# Mutating an antibody Fv against HYPE

The starting design is an antibody Fv directed at a *Streptococcus mutans* protein annotated as Huntington interacting protein HYPE, possibly a single domain of it. All structures and binding outcomes here are computed, not measured.

Target: MQEYSFKGVSNKEEKVFKQVQKYLAKHDFIRGKELQELAALSPVSSRRYLTKFTQLGLLDSKGSNSNRDRRYQSKENS

Starting Fv: VH: QVQLQQSGPELEKPGASVKISCKASGYTFTYSFTNWVKQSHGKSLEWIGLIHLSKGDTSYNQKFRGKATLTVDKSSSTAYMDLLSLTSEDSAVYFCARLVDSGFFTDYWGSGTPVTVSS VL: DIELTQSPAIMSASPGEKVTMTCSASSSDGFFHWYQQKSGTSPKRWIYDTDTLESGVPGRFSGSGSGNSYSLTISSVEAEDDATYYCQQSNVDRWTFGSGTKVEIK

Computed backbone of the complex, before any changes:
Amino acid sequence: MQEYSFKGVSNKEEKVFKQVQKYLAKHDFIRGKELQELAALSPVSSRRYLTKFTQLGLLDSKGSNSNRDRRYQSKENS
Amino acid sequence: QVQLQQSGPELEKPGASVKISCKASGYTFTYSFTNWVKQSHGKSLEWIGLIHLSKGDTSYNQKFRGKATLTVDKSSSTAYMDLLSLTSEDSAVYFCARLVDSGFFTDYWGSGTPVTVSS
Amino acid sequence: DIELTQSPAIMSASPGEKVTMTCSASSSDGFFHWYQQKSGTSPKRWIYDTDTLESGVPGRFSGSGSGNSYSLTISSVEAEDDATYYCQQSNVDRWTFGSGTKVEIK
Repeated sequence: MQEYSFKGVSNKEEKVFKQVQKYLAKHDFIRGKELQELAALSPVSSRRYLTKFTQLGLLDSKGSNSNRDRRYQSKENS
Repeated sequence: QVQLQQSGPELEKPGASVKISCKASGYTFTYSFTNWVKQSHGKSLEWIGLIHLSKGDTSYNQKFRGKATLTVDKSSSTAYMDLLSLTSEDSAVYFCARLVDSGFFTDYWGSGTPVTVSS
Repeated sequence: DIELTQSPAIMSASPGEKVTMTCSASSSDGFFHWYQQKSGTSPKRWIYDTDTLESGVPGRFSGSGSGNSYSLTISSVEAEDDATYYCQQSNVDRWTFGSGTKVEIK
């Protein structure tokens, strides 16, 4: 049985997202490479997590069309 | 092919300061952070802090605030650590560590910079 | 605040023996890894995210754990496994290392 803690994410994904939130409390954006280094993820996994969080409305994606350089930021109301 | 080059051994007197460097050699690559770690003889590893190589943002272990200062030369992606007001307790090997995305996921450590503070 | 307690501090083993070492964390906030350090060398990440072996790490190594309790096991030690093993917790704020387990192969 797969359990999701919130908004359609697994417990592992929730742990990763909490680290992204902590990073974004101090920084304007995060890229795949920062998440990869902070959470010890493969490049593929880090991009998959950030893409999923964006698709779920937990993050916004802006800037570069390059997957490596794409910037993700906290969801904003404006 | 990727190697982290650290500056050589330091022998200093109490009260002096040292500056240790950490630079990637071989092929050019992009990474975000350099972490610094202290290892005293016969003791475990102590995390000192990290610096974001392009932004210059730092995070420090509270124990090392006022002792260590982390900086970066963005053009060469060289990270530096200054150790201030040396005492015998600062005698240790100091490592830098970076994540390298050169095809296989891994982190890399420098060979270490021994610092000896003589009485 | 985070403290990692490793046990045992030192162990001896003969080639072929199974060894297990443990790491107990005061906080579960982060990801857990293991490093190997041989005498006179820098540490190398050996197992990351609890149980994933780094490339080139022999299959006799395994990691397990959840929450605040983690282990590294070598199913059948070999002479090259003589080293100190450190658990490490990483999160966005910091790294924390355990005190290490020195494995001596006889």

Numbering is sequential along each chain and follows no antibody scheme. Antibody residues are labelled VH or VL, and unlabelled residues belong to the target.

VL sits against a lysine-rich target helix. VL D49, D29 and D93 form salt bridges there, while VL F31 and V92 pack between this helix and the next. VH covers the acidic side of that next helix, around E34 and E37, and VH F105 reaches L41 and P43 beyond it.

Each mutant is compared with the parent, the best design up to that point.

## 1. VH S32D and VH L99E

With VH S32D and L99E, predicted affinity falls sharply. In the parent, VH S32 in CDR-H1 hydrogen-bonds to E34 and E37, and VH L99 in CDR-H3 packs against Q36 and E37. The mutant has no reliable pose. Both mutations bring negative charge toward glutamates, so repulsion is a likely cause.

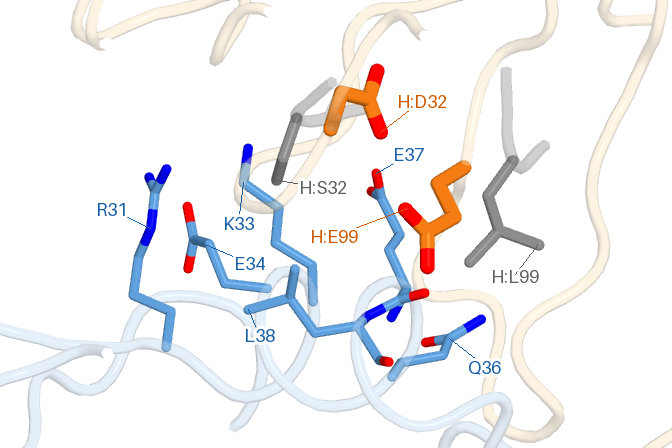
VH S32D and L99E overlaid on the parent's pose near E34, Q36 and E37, with old side chains gray, new ones orange and target residues blue. The close-ups each come from a single predicted structure, whose polar contacts are dashed; a bond that most other predictions lack is treated as absent in the text.

## 2. VH F105S and VL G30D

Pairing VH F105S with VL G30D is computed to be very unfavorable. Serine replaces the ring that lies on L41 and P43, and aspartate replaces a CDR-L1 glycine whose backbone bonds to K15. No convincing complex emerges, and either mutation could be responsible.

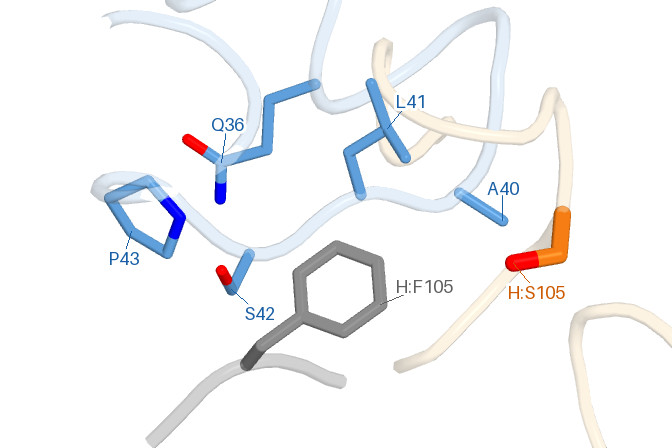
VH F105S overlaid on the parent's pose near L41 and P43.

## 3. VH D101L and VH F105L

The calculation strongly disfavors VH D101L with F105L. VH D101 only grazes Q36, while VH F105 packs on L41 and P43. The leucines leave CDR-H3 more hydrophobic and without a charge at this spot, which might alter its shape, but the pose is too uncertain to tell.

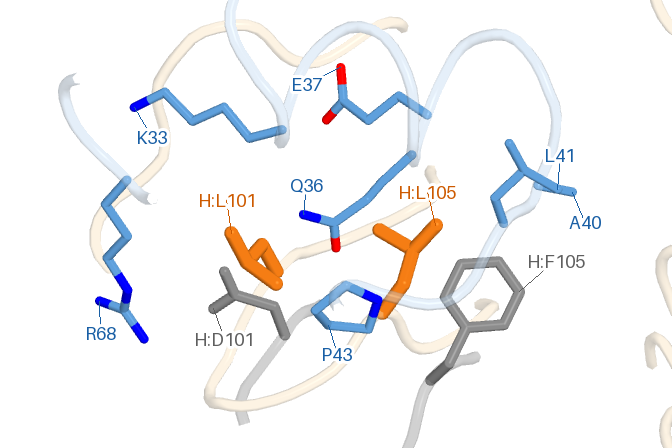
VH D101L and F105L near Q36, L41 and P43.

## 4. VH D57T

Predicted affinity falls with VH D57T. The CDR-H2 aspartate hydrogen-bonds to H27, which the shorter-reaching threonine hardly contacts. VH S32 and F33 also lose their contacts with E34, and new packing between VH Y31 and K33 apparently fails to compensate.

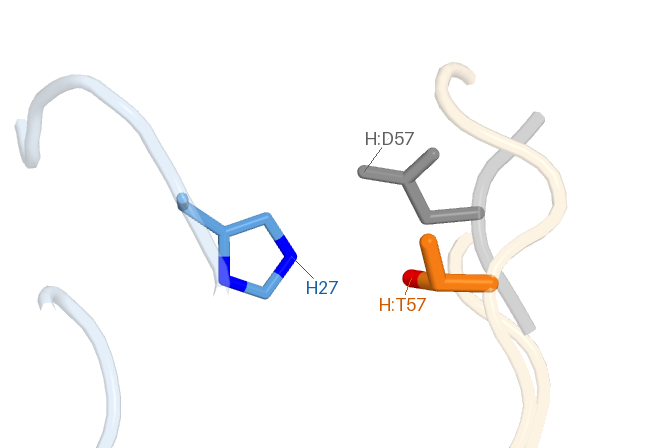
VH D57T beside H27.

## 5. VH S32D and VL V92L

For VH S32D plus VL V92L, the predicted effect is strongly negative. Aspartate again replaces the serine facing E34 and E37. Leucine reshapes a CDR-L3 side chain that nestles against K22, Y23 and L38. With no dependable pose, repulsion and poor fit both remain possible.

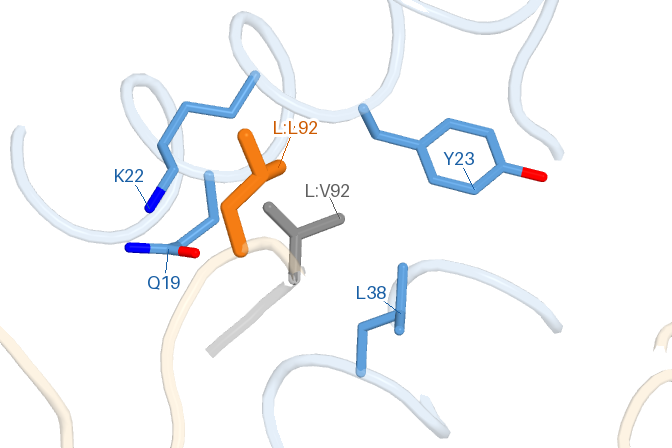
VL V92L overlaid on the parent's pose near K22, Y23 and L38.

## 6. VH F105K

With VH F105K, predicted affinity rises sharply. The phenylalanine's packing on L41 and P43 disappears, and the lysine makes no lasting target contact.

The gains lie elsewhere. VH L99 adds a backbone hydrogen bond to Q36 and packs against A40, while VH Y31 packs against R31. In exchange, VH S32 loses its bond to E34 and its backbone bond to E37, and VH D57 releases H27. Lysine may let VH settle differently, though the contacts do not show why. This mutant becomes the parent.

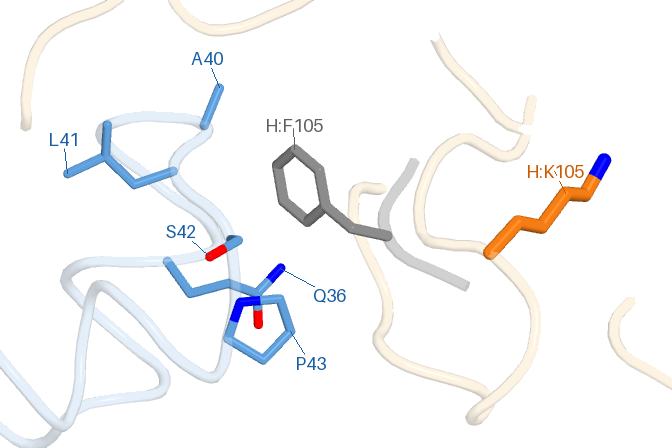
VH F105K near A40, L41 and P43.

## 7. VH Y27V and VH Y31F

Together, VH Y27V and Y31F are predicted to be very damaging. VH position 27 has no stable target contact before or after. VH Y31 packs on R31 and K33 and bonds to K33 through its backbone, whereas phenylalanine merely brushes E37.

New contacts appear with K33, E34 and S42, but VH L99 loses its recent gains. Either the missing hydroxyl or weaker support from VH position 27 could have shifted CDR-H1.

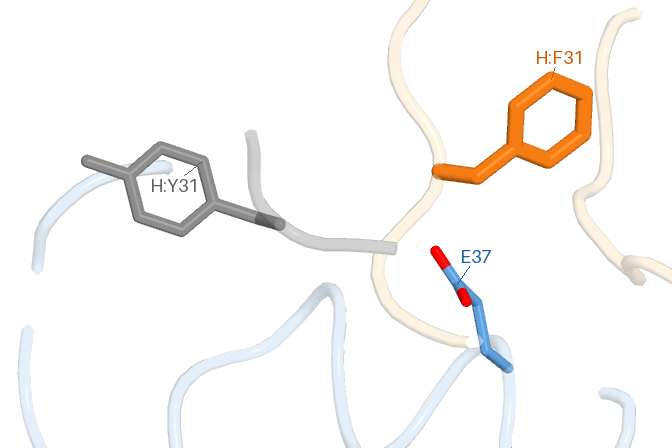
VH Y31F near E37, with the parent overlaid on the mutant's pose.

## 8. VL F31Y and VL D49Y

Predicted affinity drops steeply for VL F31Y with D49Y. VL F31 fills a patch lined by K12, K15, V16, Q19, A39 and L41, and VL D49 in CDR-L2 forms a salt bridge with K12. The mutant cannot be placed reliably. An extra hydroxyl may suit that patch poorly, and tyrosine cannot replace the aspartate's charge.

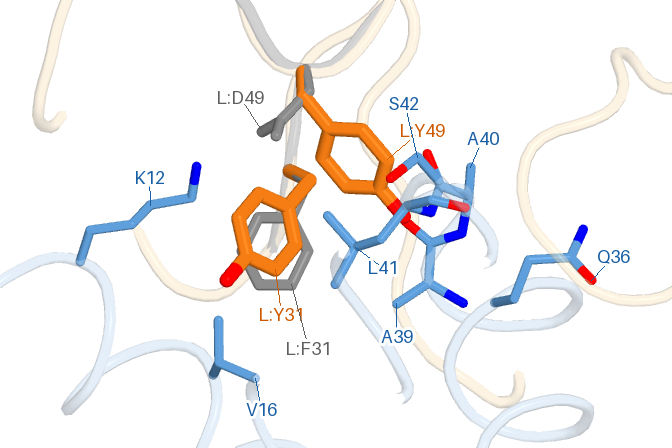
VL F31Y and D49Y overlaid on the parent's pose near K12, V16 and L41.

## 9. VH Y31D and VL V92I

The combination of VH Y31D and VL V92I is computed to be favorable. VH D31 keeps the backbone bond to K33 and trades packing for a salt bridge with R31, although it sits near the like-charged E34. VL I92 retains the valine's contacts and extends to L35, keeping its branched shape while adding a carbon.

Meanwhile, VL D29 loses its salt bridge with K22 and now bonds to Q19 through its backbone. Either mutation could supply the benefit, and both carry forward in the new parent.

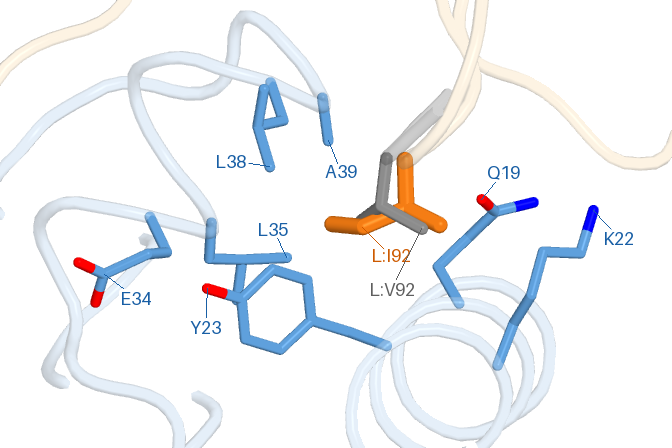
VL V92I among Y23, L35 and L38.

## 10. VL S90E and VL I92L

VL S90E with I92L is heavily disfavored by the calculation. The small CDR-L3 serine hydrogen-bonds to the backbone of A39, where a long, charged glutamate probably fits badly. Leucine moves the branch point of the side chain touching Y23, L35 and L38. No credible pose separates these effects.

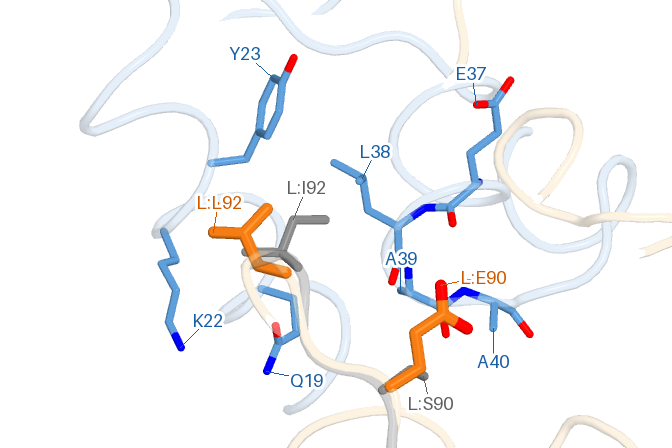
VL S90E and I92L overlaid on the parent's pose near Y23, L38 and A39.

## 11. VL G30D and VL Y48A

The predicted effect of VL G30D with Y48A is large and negative. VL D30 keeps the backbone bond to K15 but gains no salt bridge. Trimming the framework tyrosine removes its packing on S42. VL D29 also loses its bond to Q19, while VL R45 gains one to the backbone of A40. Lost packing or a less flexible CDR-L1 could account for the result.

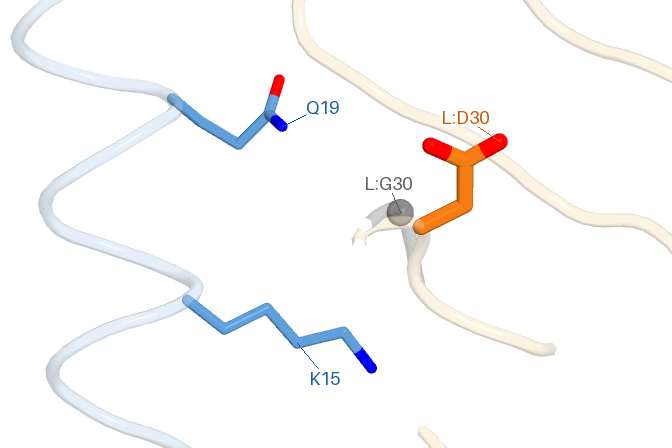
VL G30D near K15 and Q19.

## 12. VL F32P

On its own, VL F32P is predicted to be severely damaging. The phenylalanine has only a glancing contact with K15, yet the mutant has no trustworthy pose. Proline restricts the backbone and removes its amide hydrogen, so it probably distorts CDR-L1 right beside the closely packed VL F31.

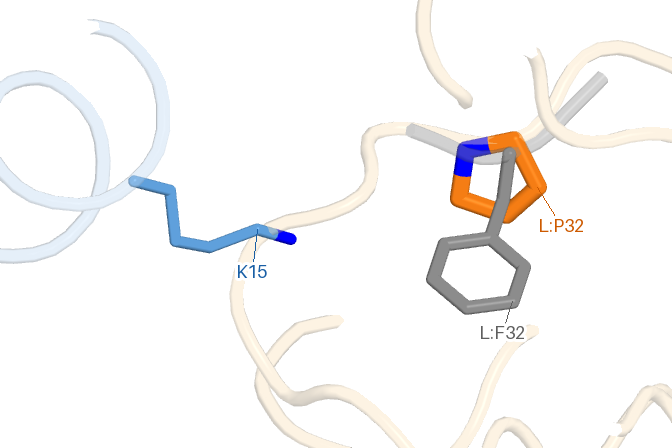
VL F32P overlaid on the parent's pose near K15.

## 13. VL F31W and VL N91G

Predicted affinity falls a long way with VL F31W and N91G. Tryptophan keeps the packing on V16, Q19, A39 and L41 but loses K12 and K15. VL position 91 touches the target only lightly either way. VL H33 and R45 gain bonds to the target backbone, while VL D29 loses Q19. The larger ring may fit less well, or glycine may loosen CDR-L3.

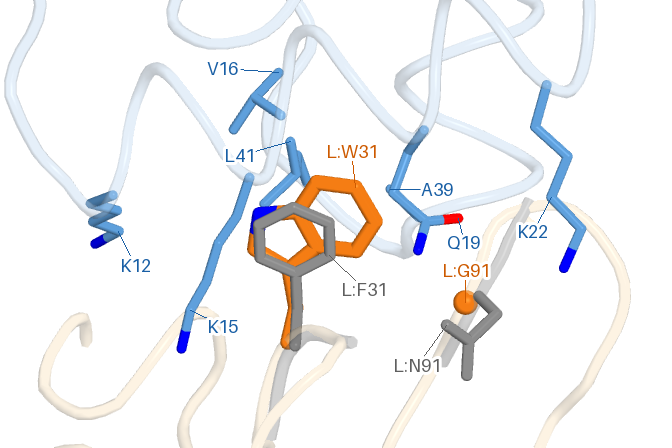
VL F31W and N91G near K12, K15, V16 and Q19.

## 14. VH S32D and VL D29E

Combining VH S32D with VL D29E is computed to be highly unfavorable. VH D32 replaces a hydrogen bond to E37 with a close approach of like charges, and neighboring VH F33 loses its backbone bond to E37. VL E29 gives up the backbone bond to Q19 and only skims K15, Q19 and K22. Both sites look worse, so neither takes sole blame.

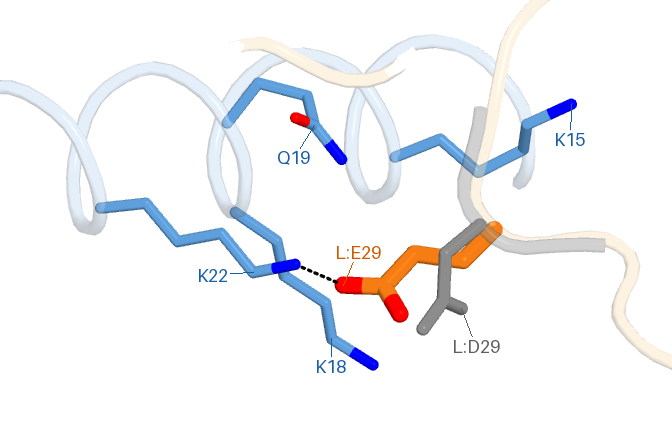
VL D29E near K15, Q19 and K22.

## 15. VL D29Y and VL D93W

The calculation strongly disfavors VL D29Y with D93W. In the parent, VL D29 bonds to Q19 through its backbone and VL D93 pairs with K22. The mutant's placement is unresolved. Swapping acids for bulky rings probably weakens attraction to the lysine-rich helix.

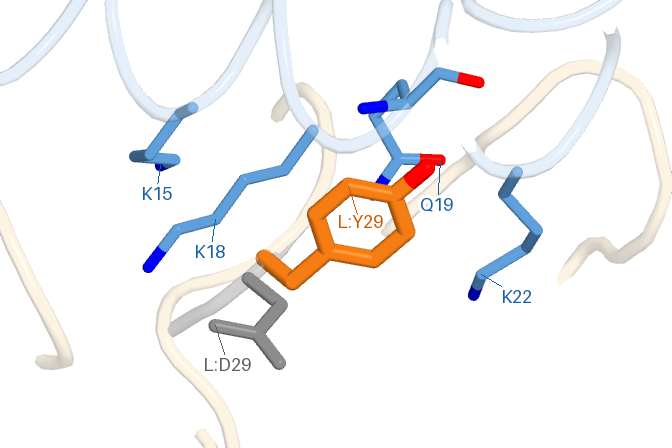
VL D29Y overlaid on the parent's pose near K15, Q19 and K22.

## 16. VL S28T and VL F31R

With VL S28T and F31R, the predicted effect is sharply negative. Threonine adds a methyl group where the backbone bonds to K15. Arginine replaces the ring on V16, A39 and L41, bringing positive charge toward K12 and K15. It is the likelier culprit, though no reliable pose confirms this.

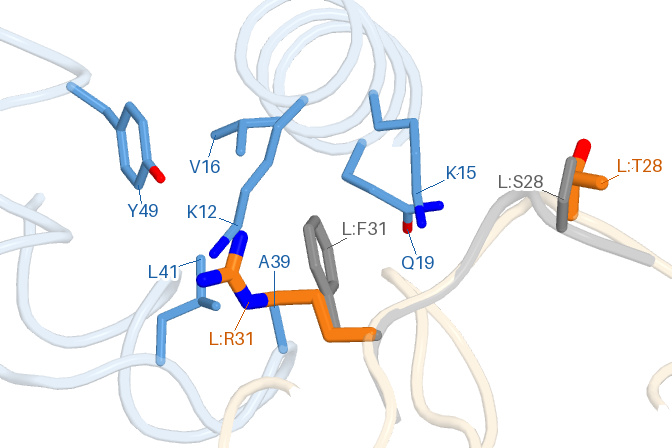
VL S28T and F31R overlaid on the parent's pose near K12, K15 and V16.

## 17. VL D29N

Predicted affinity falls steeply with VL D29N. The aspartate bonds to Q19 through its backbone, which asparagine could also do, yet no clear pose survives. The contacts leave this unexplained. Since the two residues are similar in size, the negative charge may matter near the target's lysines even without a salt bridge.

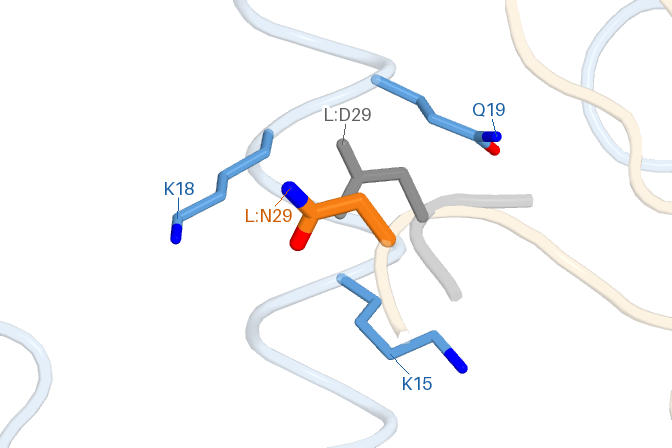
VL D29N near K15, K18 and Q19.

## The resulting design

The best design overall is mutant 9, carrying VH Y31D, VH F105K and VL V92I. Its interface is modelled with confidence, and its predicted affinity is far above that of the starting Fv.

Final Fv: VH: QVQLQQSGPELEKPGASVKISCKASGYTFTDSFTNWVKQSHGKSLEWIGLIHLSKGDTSYNQKFRGKATLTVDKSSSTAYMDLLSLTSEDSAVYFCARLVDSGFKTDYWGSGTPVTVSS VL: DIELTQSPAIMSASPGEKVTMTCSASSSDGFFHWYQQKSGTSPKRWIYDTDTLESGVPGRFSGSGSGNSYSLTISSVEAEDDATYYCQQSNIDRWTFGSGTKVEIK

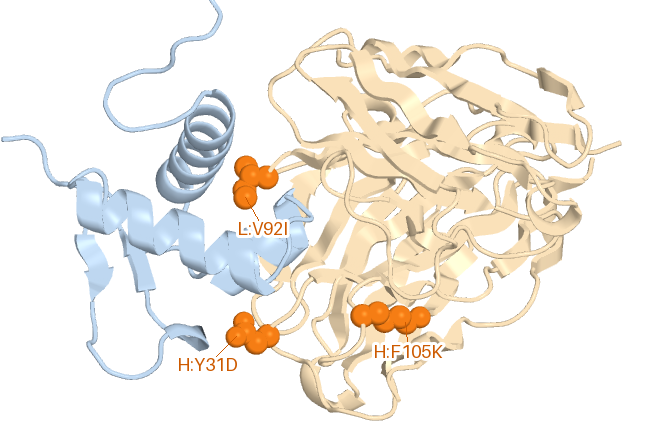
The final complex, with the target pale blue, the Fv pale orange and the mutated side chains as orange spheres.

## What the predictions favor against this target

Along the lysine-rich helix, the predictions favor acids: VL D49 opposite K12, VL D93 opposite K22, and aspartate at VL 29. The adjoining nonpolar surface suits phenylalanine at VL 31, isoleucine at VL 92 and a small serine at VL 90. VL S28 and G30 hold K15 through their backbones.

Around E37, they favor uncharged residues, namely VH S32, F33 and L99. An acid is accommodated at VH 31, where it can reach R31. Lysine is strongly preferred to phenylalanine at VH 105, despite making no steady contact.

The calculations argue against acids facing E37, and against proline at VL 32 or asparagine at VL 29. Replacements for VL F31 and leucine at VL 92 also fare badly. Those, like the acids facing E37, appear only in double mutants, so their individual costs remain uncertain.